The starting design was a nanobody directed at a CaiF/GrlA family transcriptional regulator from Enterobacteriaceae.

Target sequence: MARKLKINPVIPECVADLKGYPLYIIVAYWGLRNNKTLTTTDVSRNFLITQQQSYDVLTYIYQEAQKQITATKRTLFNEHKRRISAFRILDIDKGILRTPKKRLHMPATTIYQLSQ

Starting nanobody: QVQLVESGGGPVEAGGSLRLSCAASGRTSSIEIMAWFRQAPGKEREFLSVLNWENGASSIADSVKGRFTMSRDPAKITVYLQMNGLKPEDTAVYYCAAGSELPYSMDNVEKYFDDWGQGTQVTVSS

Co-folded model of the target and the binder:
Amino acid sequence: MARKLKINPVIPECVADLKGYPLYIIVAYWGLRNNKTLTTTDVSRNFLITQQQSYDVLTYIYQEAQKQITATKRTLFNEHKRRISAFRILDIDKGILRTPKKRLHMPATTIYQLSQ
Amino acid sequence: QVQLVESGGGPVEAGGSLRLSCAASGRTSSIEIMAWFRQAPGKEREFLSVLNWENGASSIADSVKGRFTMSRDPAKITVYLQMNGLKPEDTAVYYCAAGSELPYSMDNVEKYFDDWGQGTQVTVSS
């Protein structure tokens, strides 16, 4: 039987209080609290997730979570002419945390739920 | 450009423990991640764990979570795989790998690791 291959996310200490929320919320708060520009590489490195997972999370924040998360995006290019997205989290509506901290009943597009 | 040498394998009884080591040398400044893989006879190489070299954080694959842990010693430029509760199905050649970036995806994950060790045999008897 084929097993699903993934790298299980590691949660940085500065957002460990948000353990149990969907990953996109945790990543958004990580960016907000650190007041820093986020790249696909930064999220991948600090959460120990693939760059595809990192890209999907940041894209979801910017494109689908706009009602609750205010972010800006800049597109850069690396040495291989690949696009590198750089995001800055400006604000998060605190109502986003009214979802219970235990397992969330969310659509599949609220992807990358943390497992214990 | 990075040389990796695994050690610590060998025979062990079921339920036992081993600690594998992987010492890195050469152009080690390029190392961003280190990983452990294994390959059992007749099977595909299996990803086990990855470690962020800068801060030591590590992630363990679900198949061995709770039994295996990964750690590092930055002074010796060495990573470890602590294996507890060993089972006969853990019998494999264990490989250390180093990469300069996180994988893009888990499809064909091995291609994202630039340097590989020769492997060390772990044999778990009943």

Residues are numbered sequentially along each chain, not by an antibody scheme. All structures and binding outcomes described here were computed, and none was measured.

The nanobody laid CDR3 against the target, with the backbone of L102, P103 and Y104 hydrogen-bonded to target Q51. Among its side chains, L102 rested on target S44, Y104 on target Q51 and Q52, and M106 on target L5, K6, I7 and T50. Target R45 formed a salt bridge with E32 of CDR1 and, through its backbone, a hydrogen bond with N52 of CDR2. Framework and CDR2 residues also held target I7 and N8. This design was the first incumbent, the best so far, from which each new mutant was made and against which it was judged.

## Mutant 1: E101R and L102Y

The CDR3 mutations E101R and L102Y were expected to reduce affinity greatly. Binder E101 had only grazed target Q51, whereas L102 had lain against the helical target residue S44. The mutant could not be placed reliably, so its contacts were unknown. Either the reversed charge or the bulky ring could have been responsible.

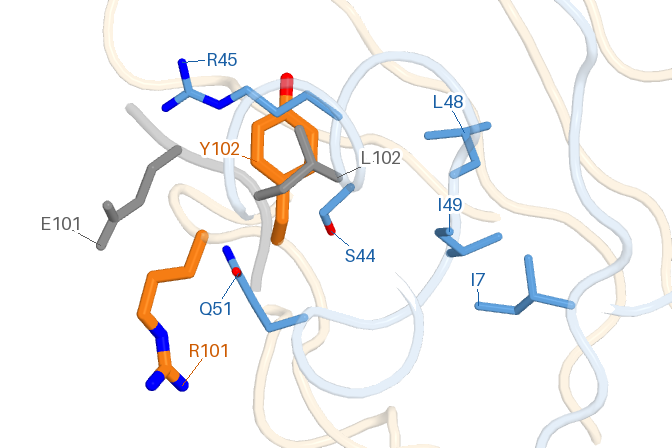
E101R and L102Y near target S44, R45 and Q51, with old side chains in gray, new ones in orange and target residues in blue. Each close-up shows one of several predicted models, with close polar atoms joined by dashes; the text goes by what most predictions agree on, which may be fewer bonds.

## Mutant 2: P103K and S105V

With P103K and S105V, computed binding fell sharply, and no dependable pose emerged. Binder P103 had paired its backbone with that of target Q51, while S105 had skimmed target T50 and Q52. Proline restricts backbone rotation, so its loss may have loosened CDR3, although the valine could also have contributed.

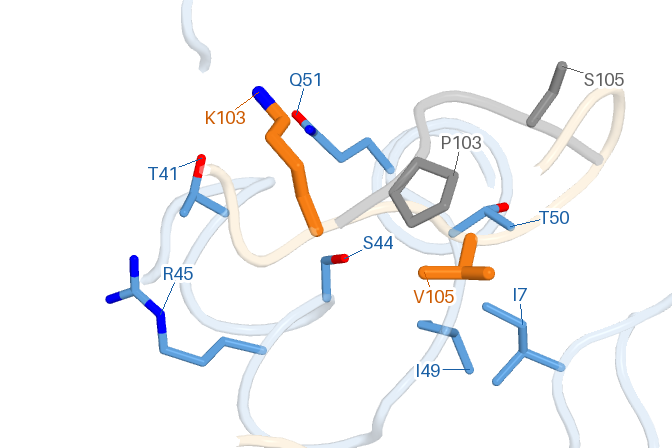
P103K and S105V, overlaid on the earlier pose, near target I49, T50 and Q51.

## Mutant 3: S58R and S105F

Combining S58R in CDR2 with S105F in CDR3 was predicted to be strongly deleterious. Both serines had made marginal contacts, S58 with target V10 and L48, and S105 with target T50 and Q52. The mutant had no convincing placement, perhaps because at least one site lacked room for a large side chain.

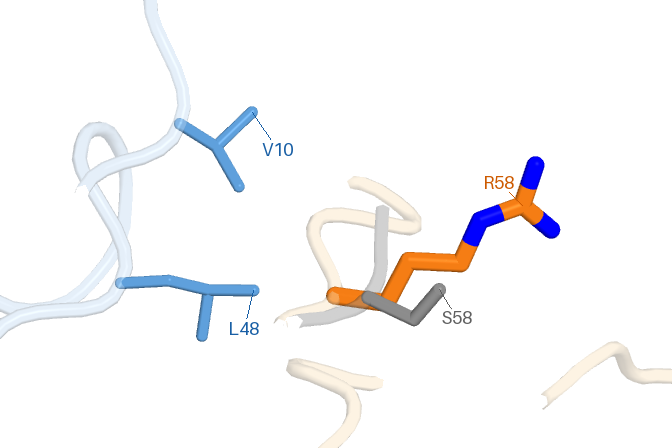
S58R, superimposed on the earlier pose, beside target V10 and L48.

## Mutant 4: N52Q and M106L

N52Q and M106L made the modelled interaction much weaker and left its geometry uncertain. Both mutations were chemically conservative. However, glutamine's extra methylene may have displaced the amide that bonded to the backbone of target R45, and branched leucine may have fitted poorly where methionine had met target L5, K6, I7 and T50.

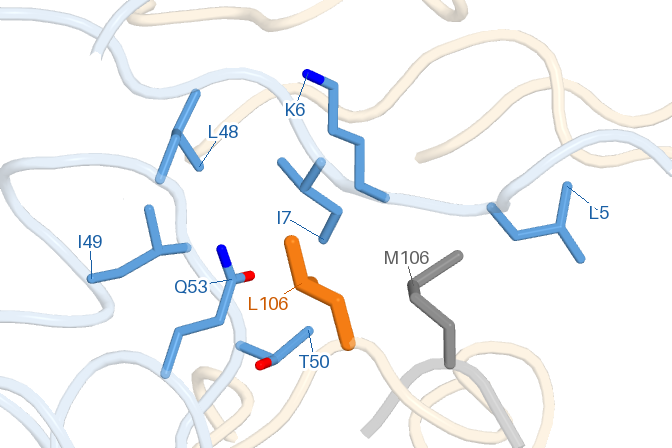
M106L, overlaid on the earlier pose, among target L5, K6, I7 and T50.

## Mutant 5: E32T and L102Y

The pair E32T and L102Y was predicted to be very harmful, and it yielded no trustworthy complex. Threonine could not preserve the salt bridge to target R45, and tyrosine again replaced the leucine beside target S44. Two poor results sharing L102Y cast suspicion on the ring, though neither isolated it.

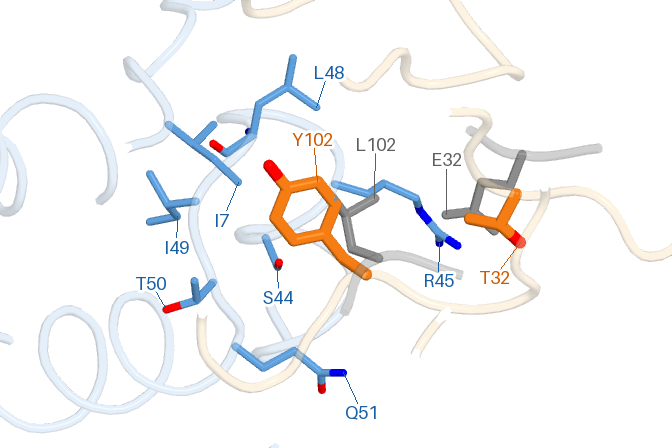
E32T and L102Y with target S44, R45, L48 and Q51.

## Mutant 6: M106D and E110D

M106D and E110D, both in CDR3, were expected to enhance affinity, and this mutant became the incumbent. Binder position 106 exchanged methionine's broad packing for a main-chain hydrogen bond with target L5. Position 110 had no persistent contact before or after, and binder L102 lost its packing against target S44.

These contacts did not readily explain the gain. Added negative charge may have suited the target's basic R3, K4 and K6, but the effects of the two mutations could not be separated.

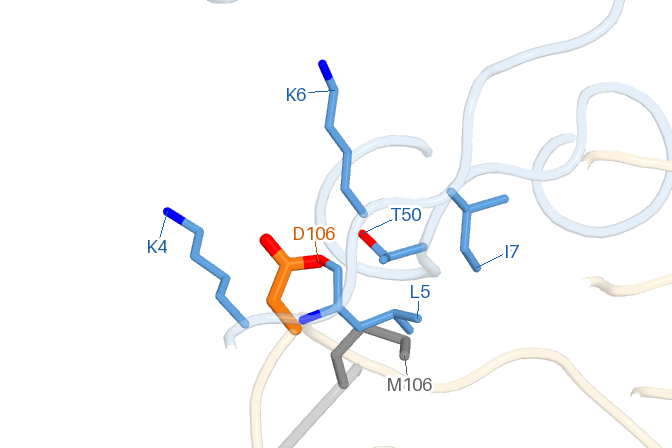
M106D beside target K4, L5, K6, I7 and T50.

## Mutant 7: S58A and N108Q

S58A and N108Q were predicted to be neutral, so the incumbent stayed. Alanine brushed target V10 and L48 just as serine had, suggesting that the hydroxyl was dispensable. Binder position 108 made no lasting contact with either amide side chain.

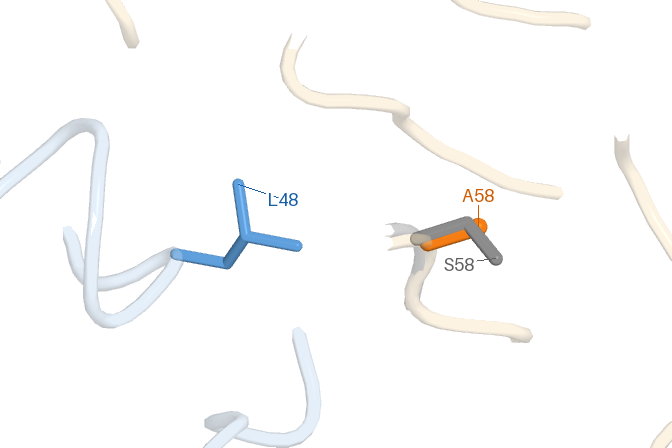
S58A next to target L48.

## Mutant 8: E32Y and Y104W

After E32Y and Y104W, computed binding was essentially unchanged, and neither was kept. Binder Y32 leaned on target R45 in place of the salt bridge, and binder S100 gained a backbone hydrogen bond to that arginine. W104 still covered target Q51 and Q52 and reached target Y55, keeping the backbone bond to Q52 but losing that to Q51. The new contacts may have offset the losses.

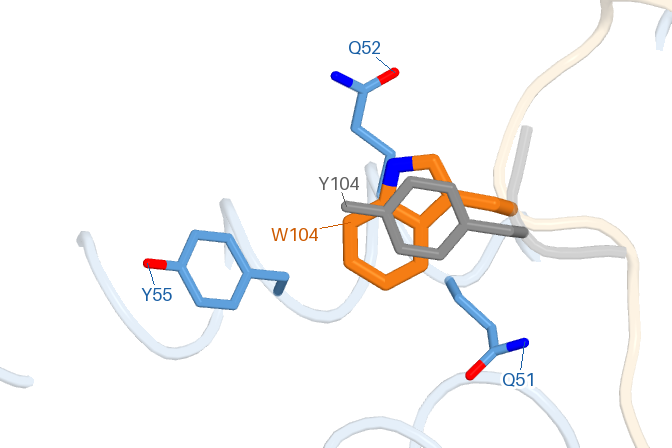
Y104W with target Q51, Q52 and Y55.

## Mutant 9: S58D and Y104T

Introducing S58D and Y104T was expected to reduce affinity severely, and no reliable binding mode was found. Threonine offered far less surface than the ring that had covered target Q51 and Q52, while aspartate brought a charge near the hydrophobic target residues V10 and L48. Either could have unsettled the interface.

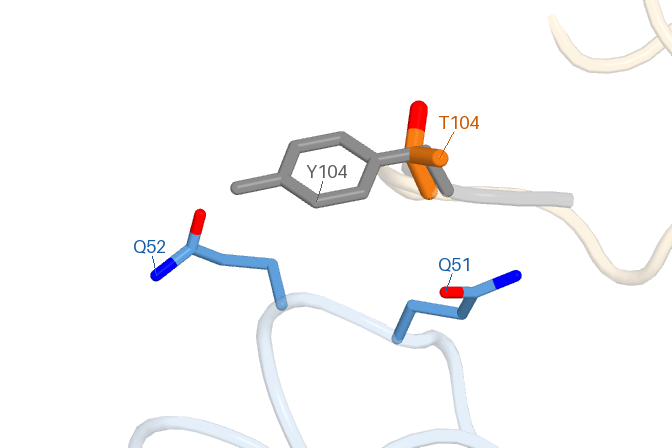
Y104T beside target Q51 and Q52.

## Mutant 10: V50A and Y104Q

With V50A and Y104Q, the modelled interaction got weaker. Binder V50 had rested against target I7, but alanine merely grazed target L48. Q104 retained packing on target Q51 and the backbone bond to target Q52, yet lost tyrosine's other contacts with that pair.

Elsewhere, binder E101 lost a hydrogen bond to target Q51, L102 shifted from target L48 toward S44 and R45, and A57 met target V10. The rearrangement apparently did not compensate for the smaller side chains.

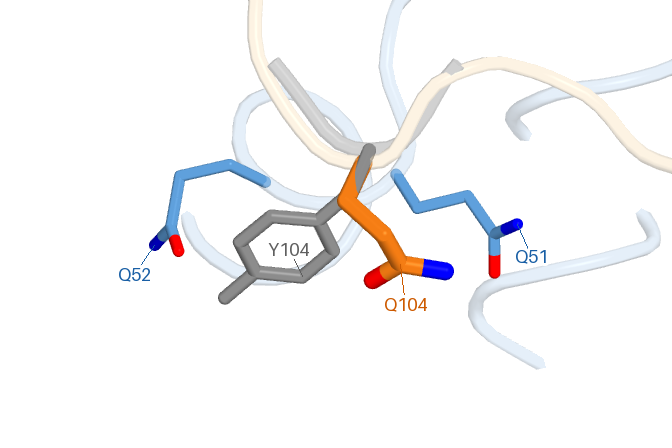
Y104Q with target Q51 and Q52.

## Mutant 11: L102V and D106M

L102V and the reversion D106M were predicted to be harmless but no improvement, leaving the incumbent in place. Valine contacted target S44 and R45 where leucine had contacted L48 and I49, and the backbone bond to target Q51 survived. Methionine recovered its original packing in place of the bond to target L5, while binder V109 lost contact with L5. In this combination, aspartate at 106 did not appear essential.

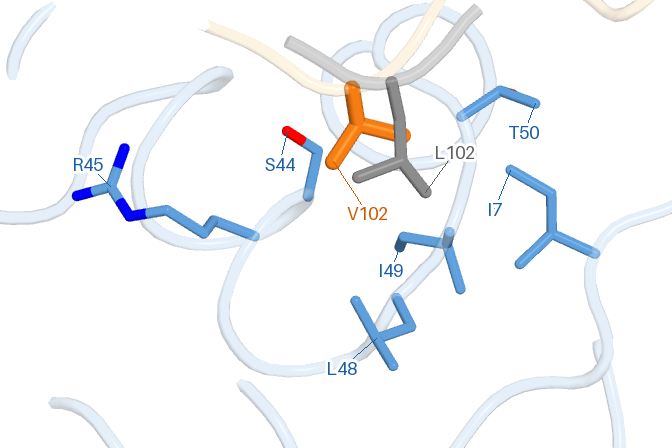
L102V among target S44, R45, L48 and I49.

## Mutant 12: S59M and L102M

S59M and L102M raised computed binding, and both were carried forward in a new incumbent. Binder position 59 traded a hydrogen bond to the backbone of target N8 for hydrophobic contact with target L5 and L48. M102 kept leucine's contacts with target L48, I49 and Q51 and also reached S44.

Binder F47 and V50 released target I7, I60 lost its bond to target N8, and N108 gained one to target R3. Flexible nonpolar side chains plausibly fitted the surface around target L48 better, although neither methionine was tested alone.

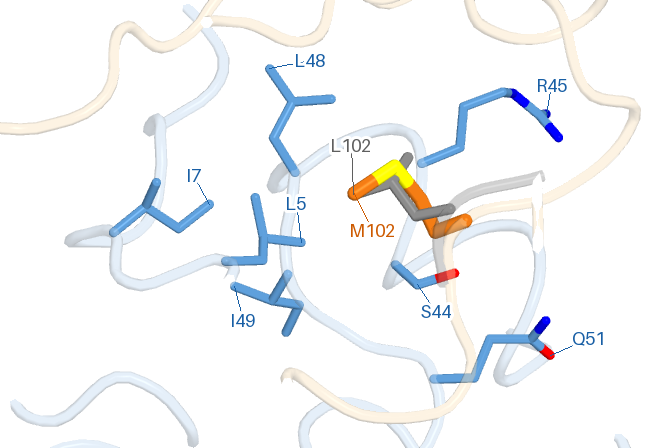
L102M among target S44, L48, I49 and Q51.

## Mutant 13: S105D and N108Q

S105D and N108Q left the modelled interaction about as strong as before and were not adopted. Aspartate, like serine, scarcely touched target T50, and Q108 bonded to target R3 backbone to backbone, replacing asparagine's hydrogen bond. Framework residues E44 and E46 gained contacts with target M1 and R3, respectively, perhaps balancing the packing lost between binder Y104 and target Q52.

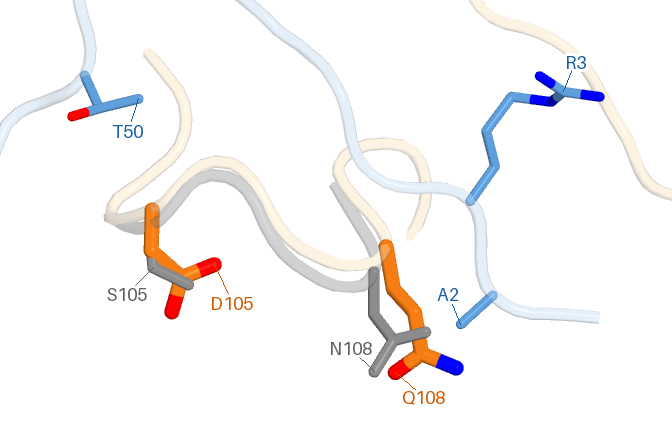
S105D and N108Q with target A2, R3 and T50.

## Mutant 14: N52H and Y104L

Together, N52H and Y104L were predicted to be highly deleterious, with no credible pose. Binder N52 had both packed against target R45 and bonded to its backbone, an arrangement that histidine's ring might not reproduce. Leucine lacked the flat face and hydroxyl of Y104, which had lain across target Q51 and Q52 and hydrogen-bonded to Q52.

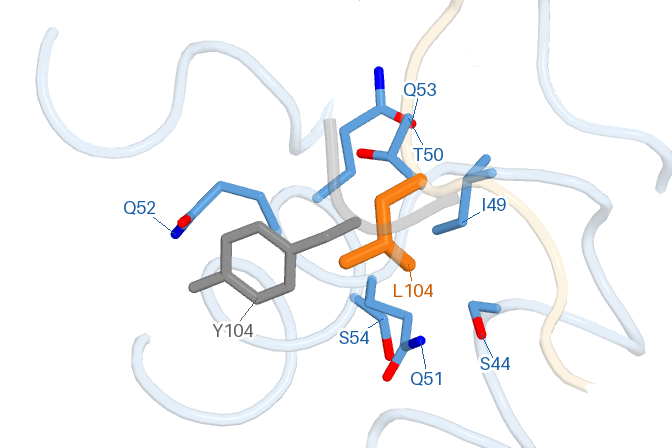
Y104L, superimposed on the earlier pose, near target T50, Q51 and Q52.

## Mutant 15: E101K and N108D

E101K and N108D were expected to have little effect on affinity, and the incumbent stood. Lysine lay against target Q51 where glutamate had hydrogen-bonded, and D108 lost steady contact with target R3. Neither hydrogen bond seemed critical. Tolerance of a positive charge at 101 also pointed toward L102Y as the likelier problem in mutant 1.

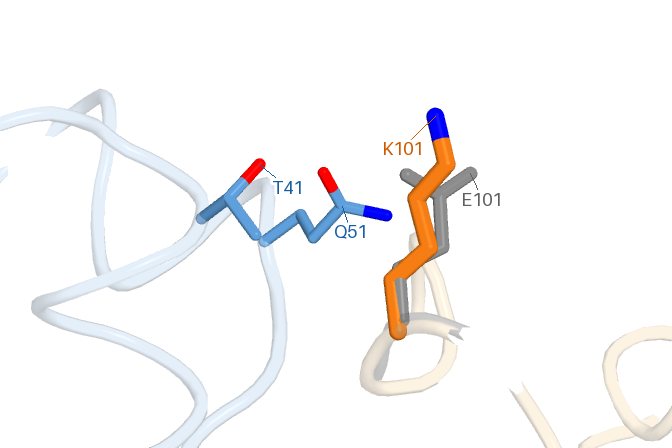
E101K near target T41 and Q51.

## Mutant 16: E101D and P103G

With E101D and P103G, computed binding dropped steeply, and the nanobody had no well-defined position. Aspartate shortened the side chain that had reached target Q51. Glycine removed a ring that had touched target L5 and freed a backbone that had paired with Q51. Since position 101 had accepted lysine, the lost proline was the more probable cause.

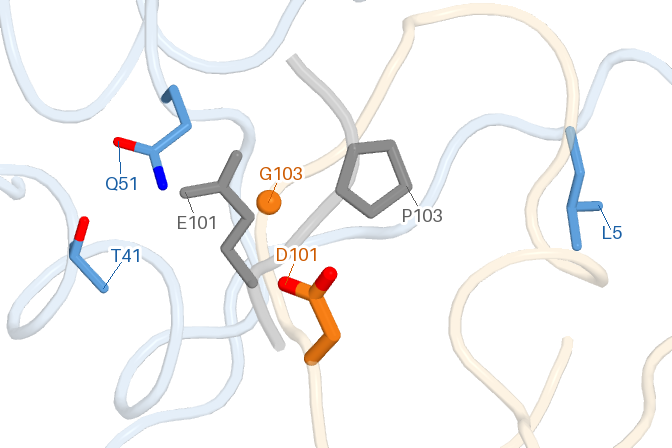
E101D and P103G with target L5, T41 and Q51.

## The final design

The best design was mutant 12, which carried S59M, L102M, M106D and E110D. Its predicted binding was far better than that of the starting nanobody, although confidence in the modelled interface was only moderate.

Final sequence: QVQLVESGGGPVEAGGSLRLSCAASGRTSSIEIMAWFRQAPGKEREFLSVLNWENGASMIADSVKGRFTMSRDPAKITVYLQMNGLKPEDTAVYYCAAGSEMPYSDDNVDKYFDDWGQGTQVTVSS

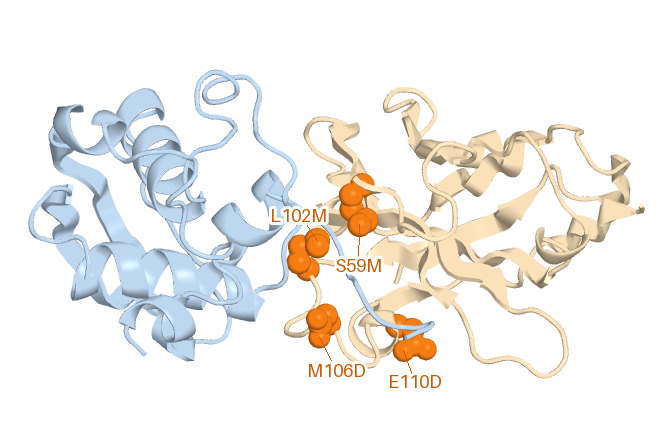
The final complex, with the target in pale blue, the binder in pale orange and side chains that differ from the start as orange spheres.

The predictions favored a binder whose CDR3 backbone paired with target Q51 and Q52, supported by proline at 103 and an aromatic ring at 104. They also favored methionines at binder positions 59 and 102, flanking target L48. Target R45 was held by binder N52 and E32, although tyrosine was tolerated at 32 alongside Y104W. The target's basic N-terminal segment appeared to suit an acidic stretch of CDR3: D107 and D110 formed salt bridges with target K4 and R3, respectively, while D106 and V109 paired with the backbone of target L5 and R3.

The changes to avoid were inferred from paired mutations and so remained tentative. The predictions disfavored replacing binder N52 or P103, removing the aromatic ring at 104, placing tyrosine at 102, putting a charge at 58, or adding hydrophobic bulk at 105.